Mutating an antibody Fv against a mycobacterial ANTAR domain-containing protein

The target was an ANTAR domain-containing protein from Mycobacterium, or possibly one domain of it: MNCGEYSDARIFDVAKGVLIAKLGCSLDEALAELVRVAERHHVGVLALARALVYLASPALQHDRDDDAAQAAIAEFGELFSAHRHRVAGP

The starting binder was this antibody Fv: VH: EVQLVQSGAEVKKPGASVKVSCKASGYTFIISSMHWVRQAPGQGLEWIGGILPLFDRTFYRRKFQGRVTMTADTSTSTVYMELSSLRSEDTAVYYCARWGLDSPTLDYWGQGTLVTVSS VL: DVQVTQSPSSLSASVGDRVTITCRSSESVKNPVGTDRLSWYLHKPGKAPQLLIYEASNRASGVPDRFSGSGSGTDFTLTISSLQPEDFATYYCQQNKGRPYTFGQGTKVEIK

Co-folded model of the target and the binder:
């Protein structure tokens, strides 16, 4: 599955939704965080948004090793670490 | 479709200032940085600096620090670059260019604005 | 600051020729995750520069497949496999690993 097949607006909205759910922030705060992280890492904000969606979906086996993926892991990875331990089961 | 439309050509005297505009359309203006690049006659491309409109955060190449000011008007999706204390070597075509939403580089460019500095 | 140097400064070629332009940076433009932050642009007088290649080898949207980029670290190549009339222009490489972003001095490709 390739998130690049979704419209820019859709993938960006999904990424904002992930941040709202994990951080309990406002929509404007989620937007600002995506832009801030993208600027800090010199990556495209839409590429970062895709990377965050992949990071948030443990069922996806898409392991992208690009700048945006590494930025998402560095800045948002801790939001999902406990998820993997708790849902690992039989 | 992404478009960057710049203001028209300017003729200035040494010591004056010039303010060039770049109006963006076809994408969400505030989520990516806008950059300025110039080309003097017979010369290559030179990066001047940029602005991230969401935070009004600017970053200038050191040689232009103190002479350049970049601003953004989010209500009109327009960035401005003002260069002061003009000299003849500032004669150039000035381009705005967007930082890509996916590609980490300058992906769309304005048509250019010729600024001529002459006595 | 990262210096970026192109070779040659100019060349003459005919339609259909294979053209190779090289770009060398004074330090690696590879970021910590291994991505080469090297772009190629095409520029004609009176026109906006056009992005051709980003991250050393990725073609920008709408760019014909006769354009290809290769290389890593400090040494990069733009290849035009079969030169077309619209390809006579000046070509620039640019590093964007870090600010200030810097361009090569350009390579003018002229009709023979």
């Amino acid at each position: 599955m390739n998130c690049g097949e979704y419209s820019d607006a859709r993938i960006f909205d999904v990424a904002k939704g992930v941040l709202i759910a994990k951080l309990g922030c406002s929509l404007d705060e989620a937007l600002a965080e995506l832009v801030r992280v993208a600027e800090r890492h010199h990556v495209g904000v839409l590429a970062l948004a895709r990377a965050l969606v992949y990071l948030a979906s443990p069922a996806l086996q898409h392991d992208r090793d690009d700048d945006a993926a590494q930025a998402a892991i560095a800045e948002f990875g801790e939001l999902f670490s406990a998820h993997r331990h708790r849902v690992a089961g039989p | 479709e992404v478009q960057l439309v710049q203001s028209g050509a300017e003729v200035k005297k040494p010591g004056a200032s010039v303010k060039v505009s770049c109006k963006a359309s076809g994408y969400t203006f505030i989520i990516s940085s806008m950059h300025w690049v110039r080309q003097a006659p017979g010369q290559g491309l030179e990066w001047i600096g940029g602005i991230l409109p969401l935070f009004d955060r600017t970053f200038y190449r050191r040689k232009f620090q103190g002479r350049v000011t970049m601003t953004a008007d989010t209500s009109t999706s327009t960035v401005y670059m003002e260069l002061s204390s003009l000299r003849s070597e500032d004669t150039a075509v000035y381009y705005c260019a967007r930082w890509g939403l996916d590609s980490p580089t300058l992906d769309y460019w304005g048509q250019g604005t010729l600024v001529t500095v002459s006595s | 600051d990262v210096q970026v140097t192109q070779s040659p400064s100019s060349l003459s070629a005919s339609v259909g020729d294979r053209v190779t332009i090289t770009c060398r940076s004074s330090e690696s433009v590879k970021n910590p995750v291994g991505t080469d932050r090297l772009s190629w642009y095409l520029h004609k007088p009176g026109k906006a520069p056009q992005l051709l290649i980003y991250e050393a080898s990725n073609r920008a949207s709408g760019v014909p497949d006769r354009f290809s980029g290769s290389g890593s670290g400090t040494d990069f190549t733009l290849t035009i496999s079969s030169l077309q009339p619209e390809d006579f222009a000046t070509y620039y490489c640019q590093q964007n690993k870090g600010r200030p972003y810097t361009f090569g001095q350009g390579t003018k490709v002229e009709i023979k």

The site centred on a target loop, H42 to G44, flanked by helices carrying A32, V35, R36 and E39 on one side and V45 to A47 on the other. Heavy-chain CDR-H2 lay against the first helix and CDR-H3 against the loop and the second, while the light chain reached target E39, H42, D67 and Q70. Numbering runs sequentially along each chain and follows no antibody scheme. All structures and binding changes here were computed, not measured.

The first variant combined heavy-chain G100L + D102Y with light-chain V33K. Heavy-chain G100 had grazed target G44, heavy-chain D102 had formed a salt bridge with target R50 while near the like-charged D8, and light-chain V33 had rested on target D67 and Q70. The variant ranked far worse than the start. It had no reliable pose, so its contacts could not explain the loss.

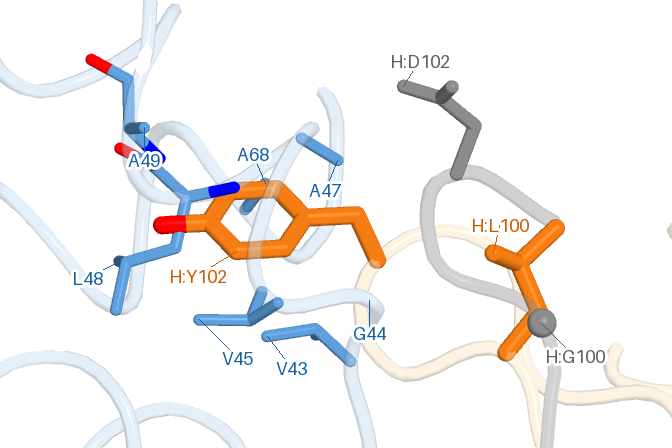
Heavy-chain G100L + D102Y overlaid on the earlier pose near target V43, G44, V45 and A47, with old side chains gray, new ones orange and target residues blue. Dashes in these pictures mark polar contacts in a single prediction; the discussion ignores those that don't recur across predictions.

Heavy-chain D102Q removed the charge that lay between target D8 and R50. The ranking hardly moved, and the start was kept. The glutamine hydrogen-bonded to target D8 and leaned on L46, and the light chain added contacts at target H41 and H42. These gains and the relief of repulsion may have just offset the lost salt bridge.

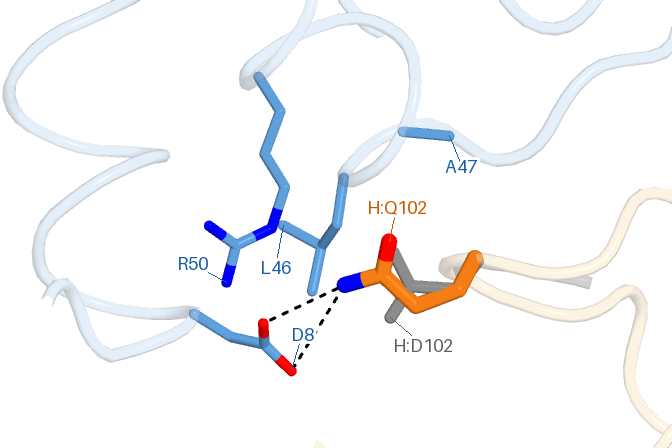
Heavy-chain D102Q beside target D8, L46, A47 and R50.

Next, heavy-chain W99Y + D102T was joined by light-chain R99S. The tryptophan and arginine had both lain against target H42, with the arginine also pairing with target E39 and the aspartate with target R50. The result was a large predicted loss. No dependable pose emerged, and although two smaller side chains may have left target H42 poorly enclosed, no mutation could be singled out.

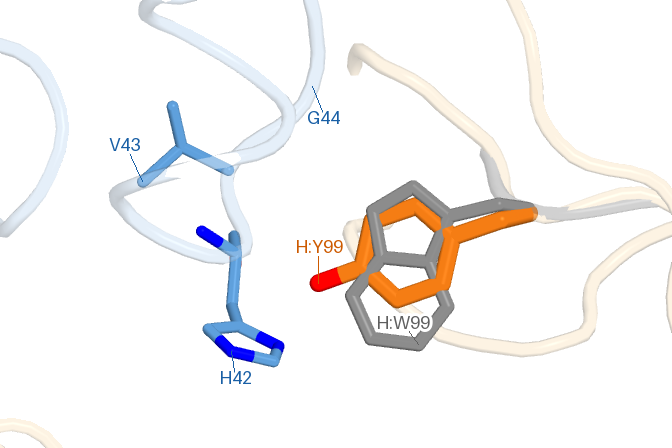
Heavy-chain W99Y overlaid on the earlier pose near target H42, V43 and G44.

Heavy-chain L101V shortened a residue whose side chain touched target L46 and whose backbone hydrogen-bonded to that of target V45, L46 and A47. It underperformed in silico. Yet the valine kept those contacts and also touched target V45, while heavy-chain P104 settled against target V43. The contacts did not account for the loss, though leucine's longer reach may fit this surface better.

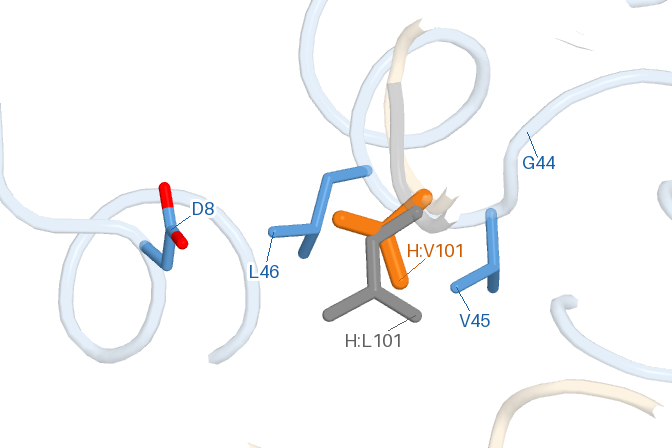
Heavy-chain L101V beside target D8, G44, V45 and L46.

In light-chain N31K + R37H + R99N, the old N31 had hydrogen-bonded to target D67. Both arginines had touched target H42, with R37 also bonding to its backbone, and they had formed salt bridges with target D67 and E39, respectively. The variant came out about level with the start and was not kept. Light-chain K31 and H37 lay against target H42, while light-chain N99 made no lasting contact and light-chain Y101 lost its hydrogen bond to that histidine. New contacts, including light-chain N96 with target H42 and heavy-chain P104 with target V43, may have compensated, suggesting that the salt bridges were replaceable.

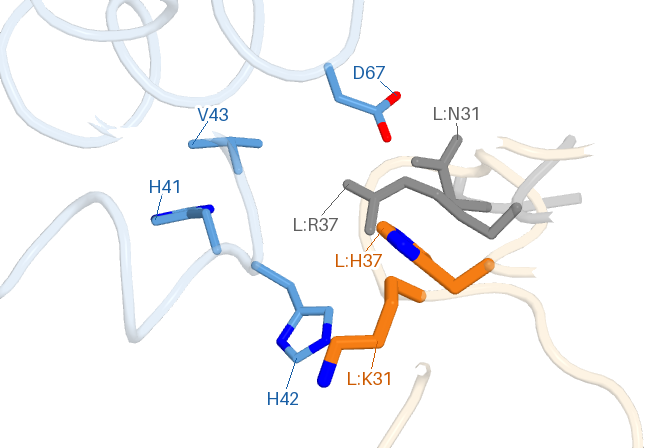
Light-chain N31K + R37H beside target H41, H42, V43 and D67.

Heavy-chain W99K + D102W with light-chain N31H replaced residues that had engaged target H42, R50 and D67, respectively. This variant came out far behind in the prediction and could not be placed reliably. Swapping an aromatic partner of target H42 for a charge was one possible cause, but it was not tested alone.

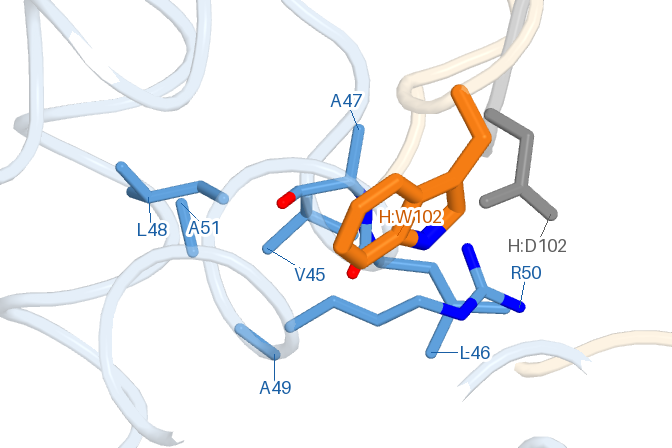
Heavy-chain D102W overlaid on the earlier pose near target V45 to A51.

Another variant paired heavy-chain P104I with light-chain V33K + E55K. The proline had brushed target H42 and V43, the valine had rested on target D67 and Q70, and the glutamate had sat near the like charge of D67. The combination was predicted to weaken binding greatly. Lysines near an aspartate look attractive on paper, but without a trustworthy pose their effect remained unclear.

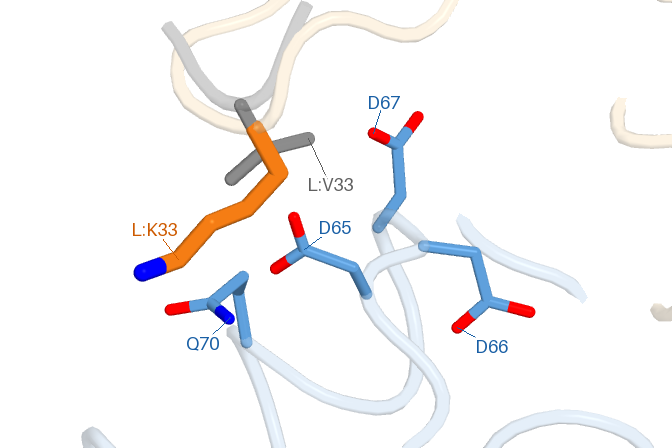
Light-chain V33K overlaid on the earlier pose near target D65, D66, D67 and Q70.

Heavy-chain L54G + F55I + L101I altered three hydrophobic residues. The first two had covered target A32 and V35, the phenylalanine also reaching R36, and the third had lain along target V45 to A47. The variant ranked far worse, with no convincing pose. Smaller CDR-H2 side chains may have uncovered the nonpolar face of the target helix, though the CDR-H3 mutation could also have contributed.

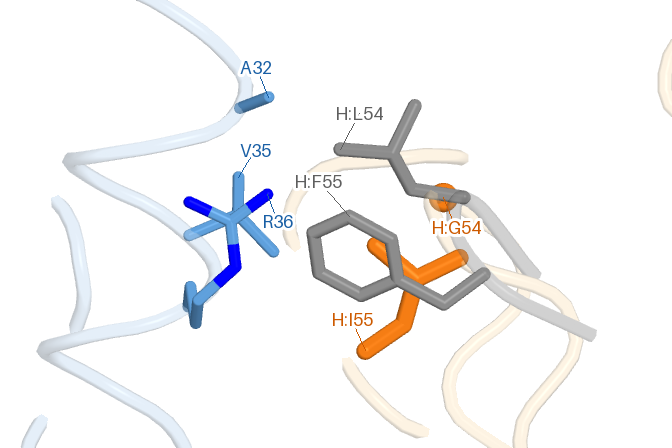
Heavy-chain L54G + F55I overlaid on the earlier pose near target A32, V35 and R36.

Heavy-chain I31T came with light-chain V33L + R99G. The isoleucine had nestled against target F12, V35 and V45, the valine against target D67 and Q70, and the arginine against target E39 and H42. A large predicted loss followed. The pose was uncertain, so a polar threonine on a nonpolar patch and a missing side chain beside target H42 were only candidate explanations.

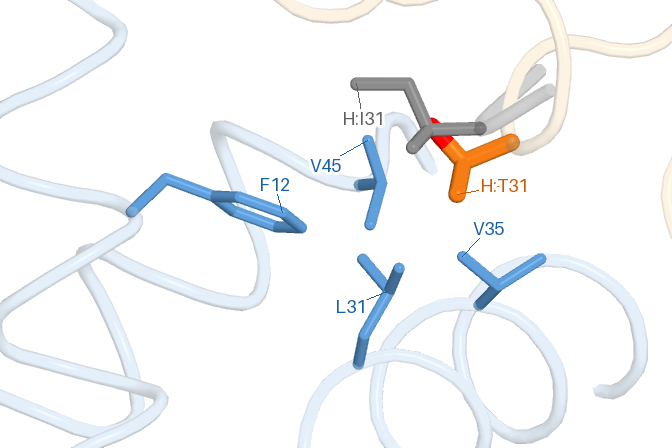
Heavy-chain I31T overlaid on the earlier pose near target F12, L31, V35 and V45.

Light-chain R99Y changed only the arginine that paired with target E39 and lay against H42. It far outperformed the start in silico and became the best design so far. The tyrosine hydrogen-bonded to target E39 and still touched H42. Light-chain Y101 now also pressed against that histidine, and light-chain R37 gained a hydrogen bond to the backbone of target H41. A rigid ring probably suited the histidine better than a flexible arginine, while the hydroxyl still gave the glutamate a partner.

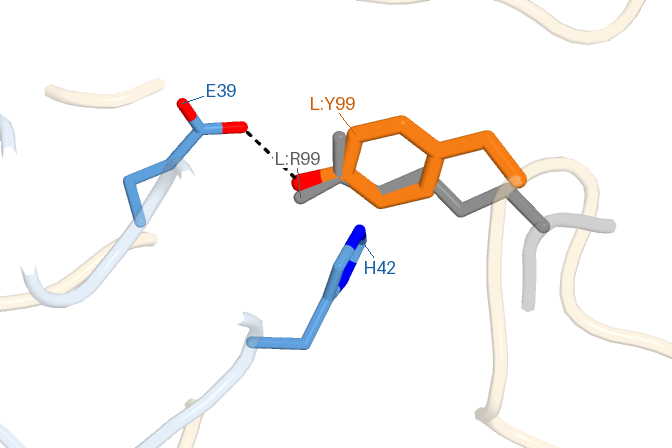
Light-chain R99Y beside target E39 and H42.

With light-chain R99Y carried forward, heavy-chain L54D replaced a leucine that covered target A32 and V35. It ranked far worse than the best design so far. There was no reliable pose to inspect, but burying a carboxylate against alanine and valine would strip away its water without supplying a polar partner, a likely reason for the loss.

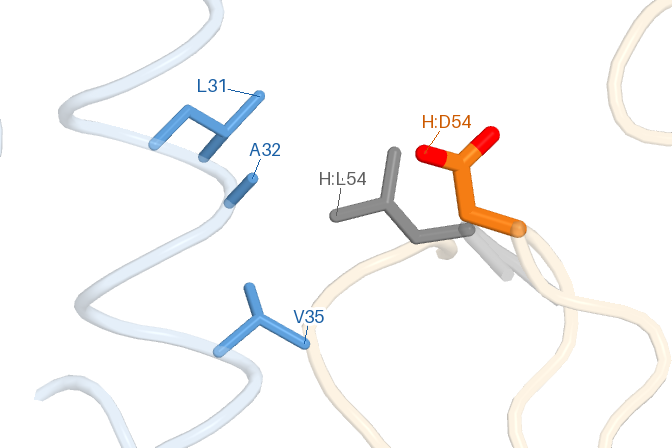
Heavy-chain L54D overlaid on the earlier pose near target L31, A32 and V35.

Heavy-chain P104Y replaced a proline that only skimmed target H42, V43 and G44. The prediction put it far behind and gave no settled pose. Light contact need not mean spare room: tyrosine may have been too bulky, or proline may have held CDR-H3 in shape.

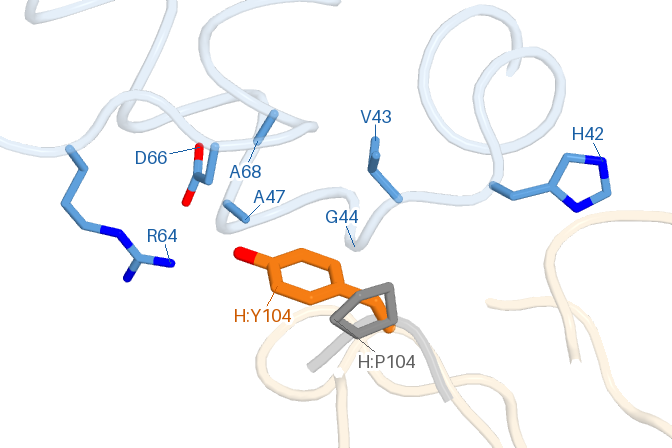
Heavy-chain P104Y overlaid on the earlier pose near target H42, V43, G44 and A47.

Heavy-chain M34I + D102T was then combined with light-chain V33G. The methionine had made no lasting target contact, the aspartate had sat between target D8 and R50, and the valine had rested on target D67 and Q70. The variant ranked better, and all three mutations were carried forward. Heavy-chain T102 leaned on target L46, while heavy-chain I34 still lacked a steady contact. Light-chain G33 only grazed the target, and light-chain N31 now packed against target D67. Hydrogen bonds from heavy-chain L101 to target A47 and from light-chain R37 to target H41 were lost. Less repulsion near target D8 or more room near D67 may have helped, but no mutation could be credited alone, especially as removing the same charge with glutamine had made little difference.

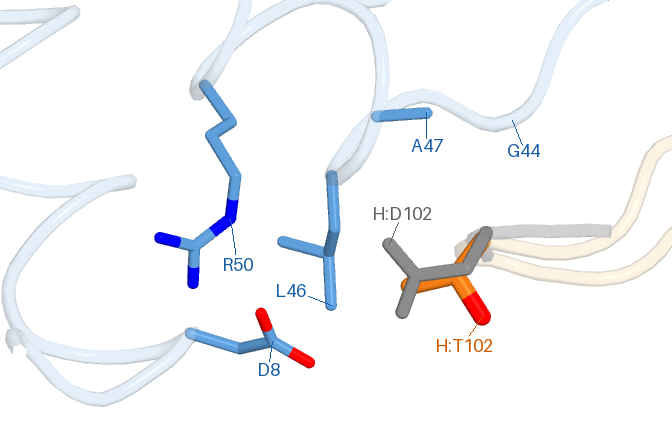
Heavy-chain D102T beside target D8, L46, A47 and R50.

Light-chain G98N added a side chain where glycine had just brushed target H42. Predicted binding was essentially unchanged, and the mutation was not kept. The asparagine also only brushed the histidine, so it apparently added nothing useful.

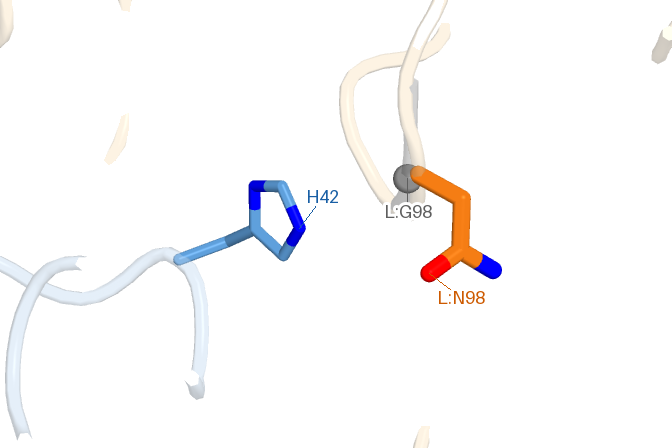
Light-chain G98N beside target H42.

Heavy-chain I31Y + F55E came with light-chain G33K. The isoleucine had touched target V35 and V45, the phenylalanine had covered target A32, V35 and R36, and the glycine had grazed target D66, D67 and Q70. The variant fell far behind the best design so far in the prediction. Heavy-chain Y31 now met target D8 and F12, and heavy-chain E55 met target L31 and V35. Light-chain K33 lay along target D66, D67 and Q70, forming a salt bridge with D67 and a hydrogen bond to the backbone of D65, while light-chain N31 lost its packing on target D67. The cost of rearranged hydrophobic packing and a charge against nonpolar residues may have outweighed the new polar bonds.

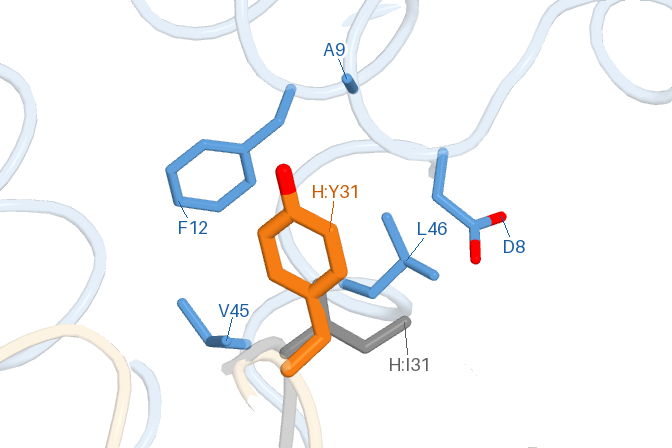
Heavy-chain I31Y near target D8, F12, V45 and L46, with the old binder overlaid on the new pose.

The best design overall carried heavy-chain M34I + D102T and light-chain V33G + R99Y. It ranked far better than the start, and its interface was predicted with confidence.

Its sequence was: VH: EVQLVQSGAEVKKPGASVKVSCKASGYTFIISSIHWVRQAPGQGLEWIGGILPLFDRTFYRRKFQGRVTMTADTSTSTVYMELSSLRSEDTAVYYCARWGLTSPTLDYWGQGTLVTVSS VL: DVQVTQSPSSLSASVGDRVTITCRSSESVKNPGGTDRLSWYLHKPGKAPQLLIYEASNRASGVPDRFSGSGSGTDFTLTISSLQPEDFATYYCQQNKGYPYTFGQGTKVEIK

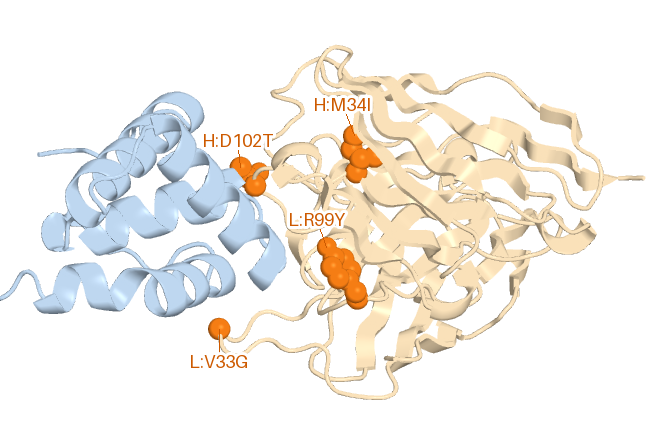
The whole final complex, with the target pale blue, the binder pale orange and side chains that differ from the start as orange spheres.

Taken together, the predictions favored aromatic rings around target H42, supplied by heavy-chain W99 and light-chain Y99 and Y101. The evidence was clearest for light-chain Y99, which also hydrogen-bonded to target E39, the salt-bridge partner of heavy-chain R57. They favored nonpolar side chains at heavy-chain 31, 52, 54 and 55 over the patch around target V35, and leucine over valine at heavy-chain 101, whose backbone bonded to target V45 and L46. Polar light-chain N31, T35 and R37 served target D67, though that arrangement tolerated some change. Small, uncharged residues at heavy-chain 102 and light-chain 33 were favored as part of a set with heavy-chain M34I.

The clearest things to avoid, by these predictions, were an acidic side chain on the nonpolar patch at target A32 and V35, and a bulky replacement for heavy-chain P104. Lysine at light-chain 33 appeared only in variants with large predicted losses, although it was never tried alone.